# Nanobody binding to an ascorbate-specific PTS EIIA component

The target is the ascorbate-specific PTS system EIIA component from Cetobacterium: MCSLYNYSILKKNKRADIMKSILKDNIHVLERVEDWKDAVRKSGKILLENQSIEERYIEAAIKNIEKLGNYVVITDNVAMPHARPEDGVNQTALSLLLIKDGVDFLGENVNLVFMLASKDNSSHIEVIRKLSQLVDDEEIVEKMSFAKNKEEILNYL

The starting nanobody, numbered sequentially along its chain, is: QVQLQESGGGLVQAGGSLTLSCAVSGLRINRLVVGWFRQAPGKEREFVAAILVFFGITYYTDSVKGRFTISRDNAKNTVFLQMNSLKPEDTAVYYCAAERLSDYTGSLAETAYAYWGQGTQVTVSS

Here is the predicted structure of the unmutated complex.
């Protein structure tokens, strides 16, 4: 077992590798989308195409936003639409859609849309904690928002 | 900095209802886990309810299940505790507590929460 110092370093590196692994094939960059529903559908399409979710999961996420408002905007410029595991999650997955022009999410401008699917509540907490740590860094969020391509986004992870 | 302000406490007859509010400033509540704790006279402070605001996932201590409901209103940046079918045993000072999702350990214990309100008294008369 590494010392407490070395264990902390190894644990940090393991989390970074996991986020890159989860996102590496699931990042799309677009100039613009029609509206916030289009943003949710396009971010969800990434996960639908690799069969991580079913189409009804995307519609459940939209329905949640219509019902509850823009609760999915977690910090400036970042939204994370999601639904429940029973709404059609086949495996835990995360996608990122960068919208260079941004989109109005019910009164807030959003450039980064993370579609989160968790197969159970424990995976749910772990993934949201890691993503929350990432988006708490305002400098990283800004750099990702101005990224030119997915390779630049991956370098910030 | 994150600040919590409770309101809605008071005196109520057994069987009655009361709604507590926890208004939050300094951070969006969807970035928080928010909990309610209570301390009756002569007892240790105990967990009542919590919400992972972002997902709407809730937890309750057994003695309040079915009677209390924790909820949120993101537009008001406020968490609520709806207390129905109140009993004299519910008499306590109720505290709102919070922790950032990025720092949250998964524990419901009071030591998992970095931010605390000052408390609001709830008194249930028989």

All structures and binding effects here are computed, and none is measured by experiment.

## CDR1 and CDR2

The first mutant changes binder R to H at position 31 and F to M at position 55. R31 lies against target I74 and forms a salt bridge with D136, while F55 rests on target H82, L116, H124 and I128. The pair is predicted to reduce affinity relative to the parent, the best design so far, and is dropped. The mutant has no reliable pose, so the lost charge and the lost ring are only possible causes.

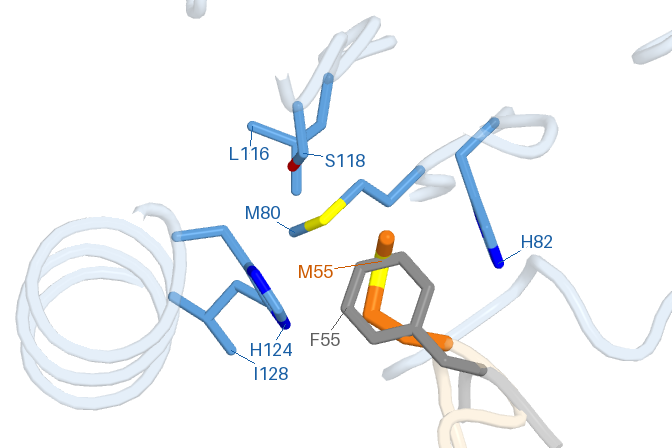
F to M at position 55, with the old side chain in gray, the new one in orange, and target residues including H82, L116, H124 and I128 in blue. Throughout, dashed lines are the polar contacts of just the one model drawn; the description keeps to bonds found in a majority of the models.

The next edits are R to Y at position 28 and Y to N at position 59. R28 forms salt bridges with target D76 and E108, and Y59 grazes target I125. Set against the parent, predicted affinity comes out about even, and the parent stays. Neither new residue holds a steady contact, but binder D103 gains a salt bridge with target K11, which may offset the loss.

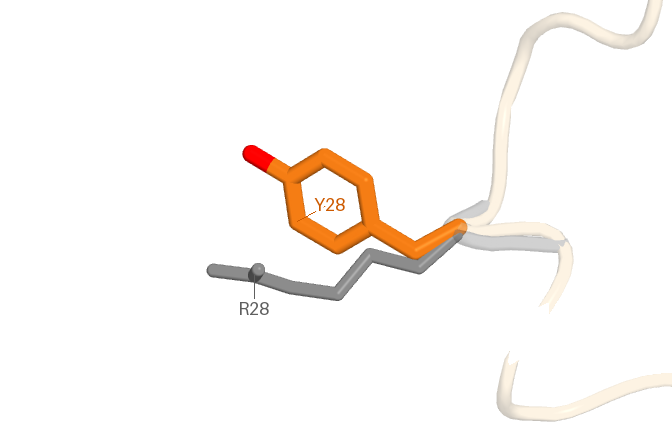
R to Y at position 28, with the old binder laid onto the new pose and no target residue near enough to draw.

Now R to N at position 28 joins I to K at position 57. R28 pairs with target D76 and E108, and I57 leans on target H124. The predicted affinity trails the parent's by a wide margin, and no dependable pose emerges. Since position 28 can give up its charge in the tyrosine mutant, lost salt bridges alone are an incomplete explanation.

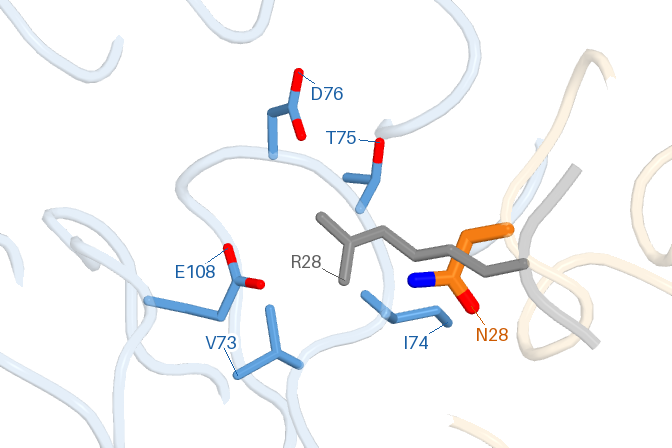
R to N at position 28, with target V73, I74, T75, D76 and E108.

Another mutant combines N to R at position 30 with Y to Q at position 104 in CDR3. N30 hydrogen-bonds to the backbone of target Y71 and V73, and Y104 brushes target R129. With these edits in place, the binder is predicted to underperform the parent. R30 keeps only the bond to V73, binder R31 leaves target I74, and Q104 still just brushes R129. A short amide may fit this stretch of backbone better than arginine does.

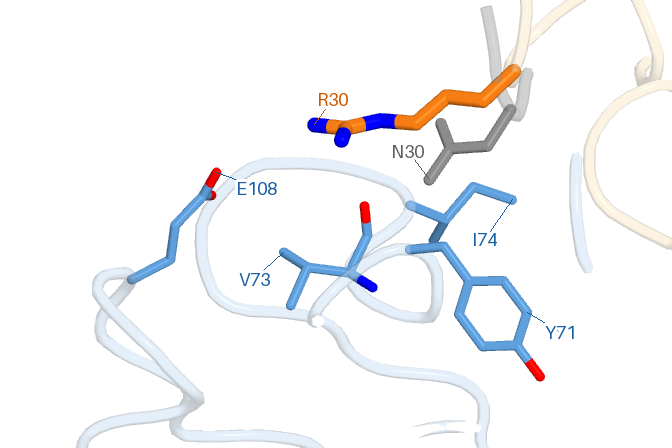
N to R at position 30, with target Y71, V73, I74 and E108.

Consider F to Q at position 54 together with E to I at position 99 in CDR3. F54 packs against target V72, I74, M80 and H82, and its backbone hydrogen-bonds to H82. E99 has no steady contact. The predicted consequence is greatly strengthened binding, and this mutant becomes the parent.

Q54 keeps the backbone bond and lies against target Y71, M80 and H82, while I99 stays out of contact. Binder F55 gains target M80, R100 gains a salt bridge with target D136, and Y104 settles on target I125, although I57 leaves target H124. Removing a rigid ring or a negative charge may let the loops seat better, but the two edits cannot be separated.

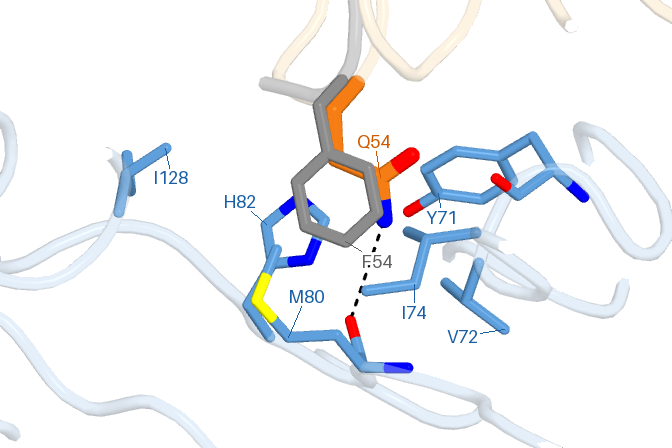
F to Q at position 54, with target Y71, V72, I74, M80, H82 and I128.

## CDR3 and the surface from target I74 to D136

The edits here are R to H at position 31 and L to F at position 101. R31 touches target I74 and D136, and L101 rests on target I128. The pair is predicted to be strongly affinity-reducing. F101 spreads over target I128, R129 and S132, but H31 has no steady partner. Binder N30 loses its bond to target Y71, and Q54 loses its packing on target M80 and its backbone bond to H82. Wider contact in one loop apparently fails to repay losses in the others.

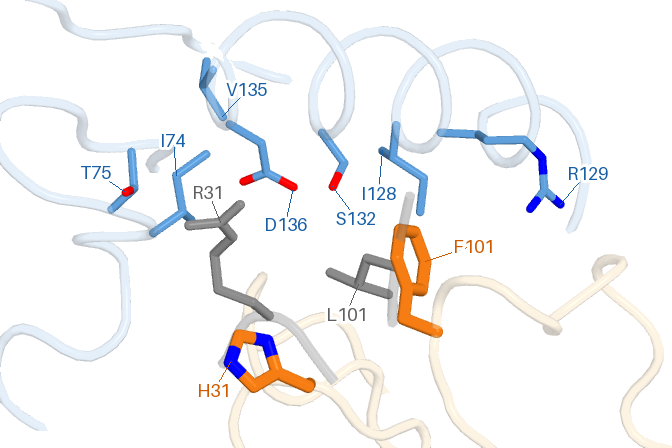
L to F at position 101 and R to H at position 31, with target I74, I128, R129, S132 and D136.

Next comes S to N at position 107, where the serine has no steady target contact. The variant's computed affinity comes out level with the parent's, and the edit is not kept. N107 makes no lasting contact either, which probably explains the tolerance.

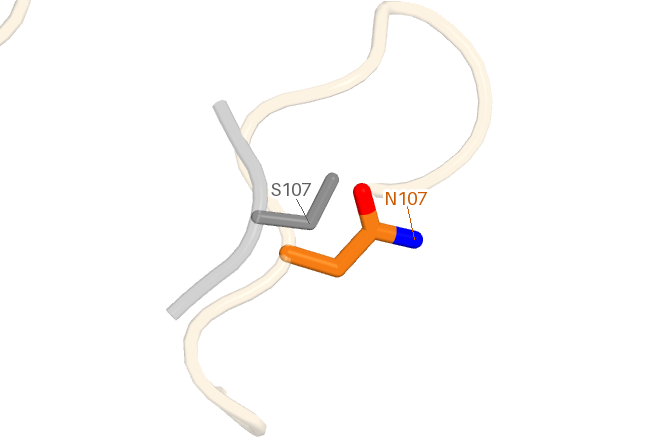
S to N at position 107, with no target residue near enough to draw.

Take R to L at position 31 with F to A at position 55. R31 meets target I74 and D136, and F55 covers target M80, H82, L116 and I128. The expected affinity trails that of the parent. L31 packs on target I74 and S132 but cannot form a salt bridge, and A55 only skims target H124 and I128. Binder L52 and I57 gain target I125, while Q54 loses its backbone bond to target H82. The new packing seems insufficient to replace the charge and the ring.

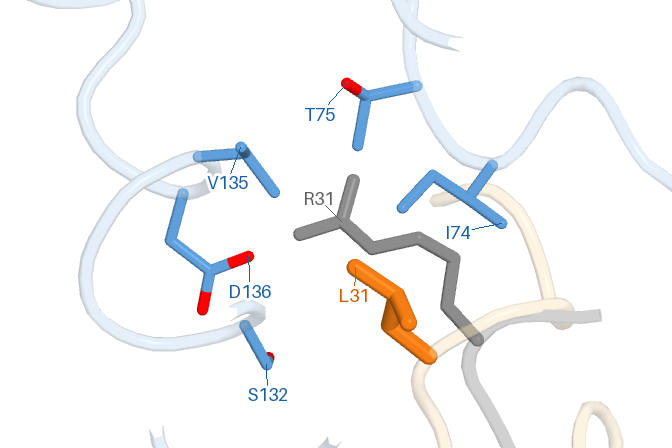
R to L at position 31, with target I74, T75, S132, V135 and D136.

R to F at position 31 is then paired with D to A at position 103. R31 contacts target I74 and D136, and D103 lightly touches target R129. So edited, the binder is predicted to fall far short of the parent. F31 retains I74 alone, A103 makes no steady contact, and binder Y104 loses a backbone hydrogen bond to R129. A ring can evidently supply arginine's packing, so the missing polar interactions are a plausible cause.

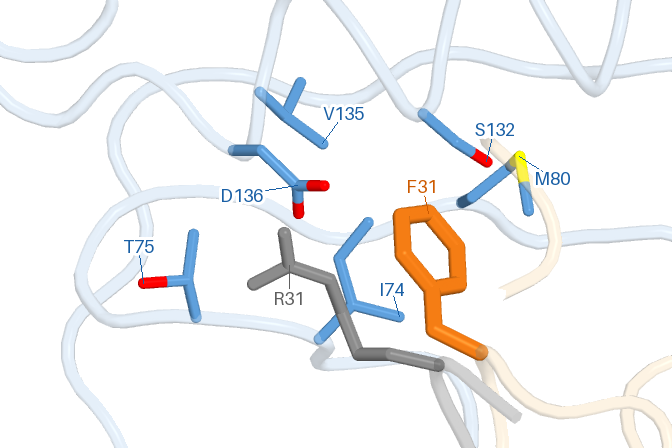
R to F at position 31, with target I74, M80, S132, V135 and D136.

The following mutant carries R to N at position 31 and G to Y at position 106. R31 spans target I74 and D136, while G106 just reaches target I125. The computed consequence is much weaker binding. N31 packs on I74 and bonds to its backbone, and Y106 packs on I125 and bonds to target E126. However, the salt bridge from position 31 is gone, as is the backbone bond from binder Q54 to target H82. These may matter more than the added contacts.

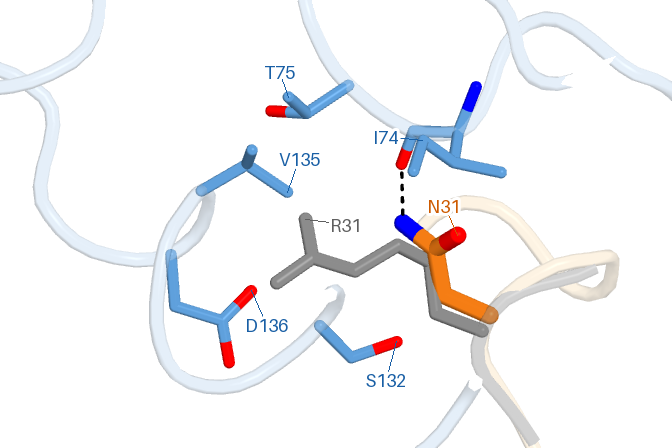
R to N at position 31, with target I74, T75, S132, V135 and D136.

A single edit puts L to R at position 101, where leucine lies on target I128. It is predicted to reduce affinity sharply, and no trustworthy pose is found. A long, charged side chain probably suits this hydrophobic spot poorly.

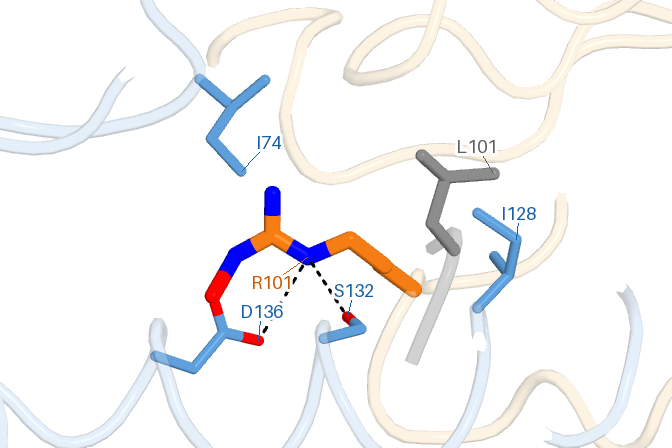
L to R at position 101, with target I74, I128, S132 and D136.

Now take R to Y at position 31 and L to M at position 101, whose original residues contact target I74 and D136, and target I128, respectively. Predicted affinity comes out far behind the parent's. M101 keeps I128, but Y31 only grazes D136. Binder R28 also loses target D76, and N30 its bond to target Y71. The disruption centres on CDR1, which suggests position 31 without isolating it.

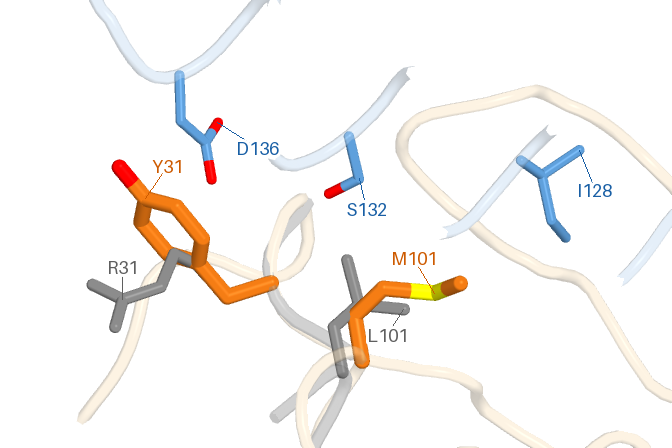
R to Y at position 31 and L to M at position 101, with the old binder laid onto the new pose and target I128, S132 and D136 drawn.

The next pair is S to N at position 102 and D to Q at position 103. S102 packs on target S132 and Q133, bonds through its backbone to Q133, and hydrogen-bonds to D136. D103 brushes target R129. The modelled affinity falls below the parent's. N102 keeps the serine's contacts and adds a backbone bond to S132, while Q103 grazes target K11 and R129. The contacts do not explain the decline.

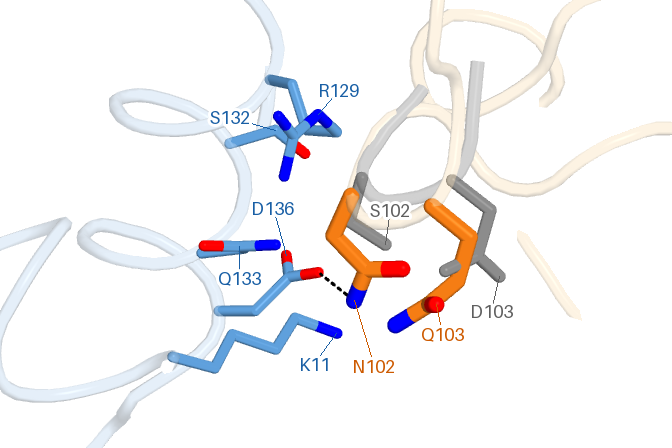
S to N at position 102 and D to Q at position 103, with target K11, R129, S132, Q133 and D136.

## CDR2 and the surface around target H82

F to G at position 55 removes the ring that lies on target M80, H82, L116 and I128. With glycine in place, the binder is predicted to do far worse than the parent. G55 merely skims target H124. This edit stands alone, so the loss belongs to position 55, probably because a largely hydrophobic patch is left uncovered and the loop becomes more flexible.

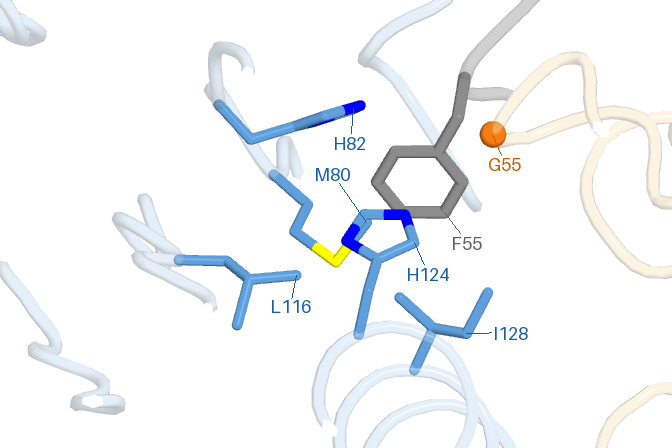
F to G at position 55, with target M80, H82, L116, H124 and I128.

L to S at position 52 changes a residue with no steady target contact. The predicted consequence is strengthened binding, and this mutant becomes the parent. S52 also stays out of contact, but nearby binder Q54 gains a hydrogen bond to the backbone of target Y71. The smaller side chain may help indirectly by letting CDR2 adjust.

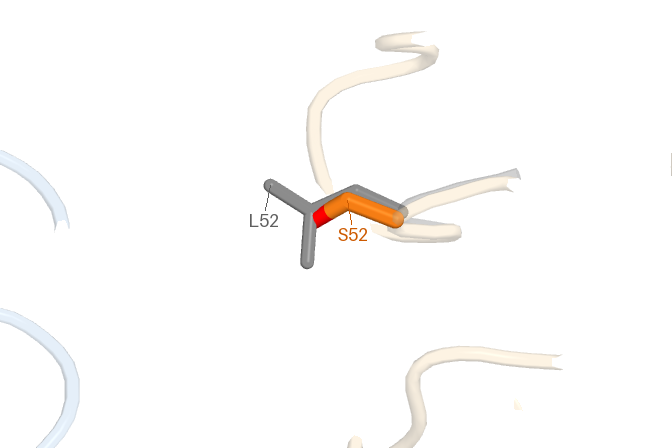
L to S at position 52, with no target residue near enough to draw.

R to N at position 28 returns, with F to V at position 55. In this parent, R28 lies on target T75 and pairs with D76 and E108, while F55 covers target M80, H82, L116, H124 and I128. The pair is predicted to be strongly affinity-reducing and yields no reliable pose. Valine may be too short to replace the ring, though N28 could also contribute.

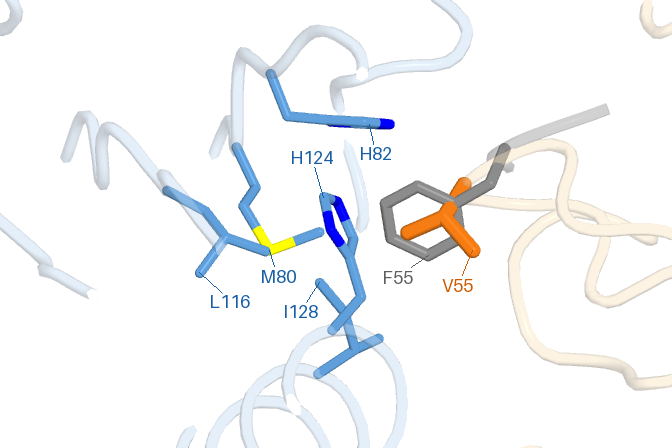
F to V at position 55, with target M80, H82, L116, H124 and I128.

L to F at position 32 is combined with Q to L at position 54. L32 has no steady contact. Q54 packs on target Y71, M80 and H82, and hydrogen-bonds to H82 and the Y71 backbone. Set against the parent, predicted affinity comes out ahead, and both edits are kept.

L54 packs on target I74, M80 and H82, with a backbone bond to H82, while F32 remains out of contact. Binder R28 gains target I74, and I57 gains target N121. Leucine may suit the nonpolar I74 and M80 while being less bulky than the original phenylalanine, but F32 could also be shaping CDR1.

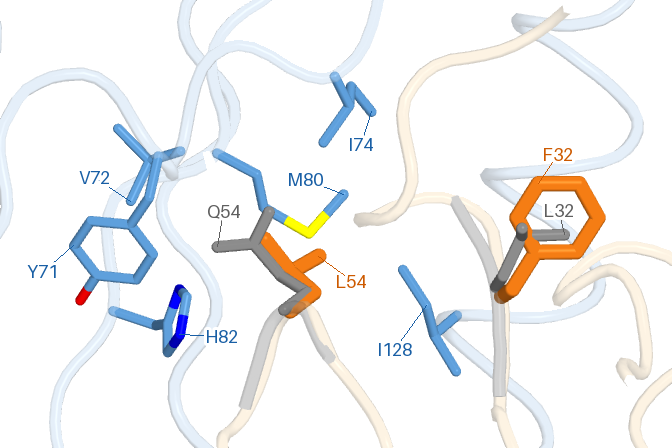
Q to L at position 54 and L to F at position 32, with target Y71, V72, I74, M80, H82 and I128.

## The whole interface

The best design carries L to F at position 32, L to S at position 52, F to L at position 54 and E to I at position 99. It is predicted to bind far better than the start, with a confidently modelled interface.

Its sequence is: QVQLQESGGGLVQAGGSLTLSCAVSGLRINRFVVGWFRQAPGKEREFVAAISVLFGITYYTDSVKGRFTISRDNAKNTVFLQMNSLKPEDTAVYYCAAIRLSDYTGSLAETAYAYWGQGTQVTVSS

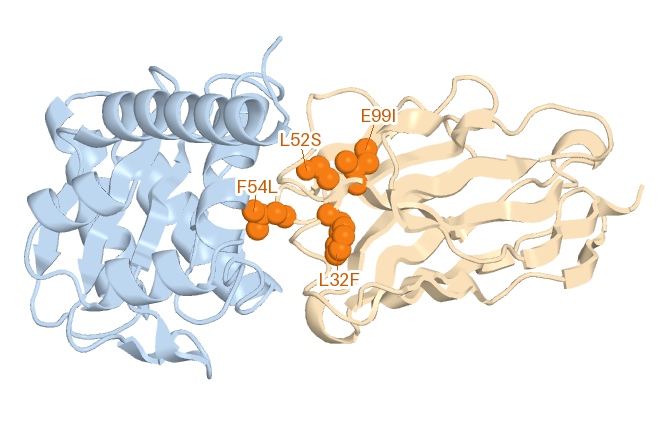
The whole final complex, with the target in pale blue, the binder in pale orange, and side chains that differ from the start as orange spheres.

The predictions favor a large hydrophobic side chain at binder position 55, where phenylalanine covers target M80, H82, L116, H124 and I128. Beside it, they favor leucine or glutamine at position 54 against target M80 and H82, although each arrives with a second edit. Position 101 is best left as leucine, and arginine there is costly.

Among polar residues, they favor binder R31, which both packs on target I74 and pairs with D136. Every mutant replacing it fares worse, though always with another edit. Binder R100 and S102 also engage D136, and Y104 contacts target I125 and R129. The short amide of binder N30 suits the backbone of target Y71 and V73. Binder R28 pairs with target D76 and E108, but appears less essential.

Away from direct contact, the predictions favor serine at binder position 52 and, less certainly, F32 and I99. They argue against shrinking position 55, removing the charge at position 31, or adding local contacts at the expense of the bond between the backbone of position 54 and target H82.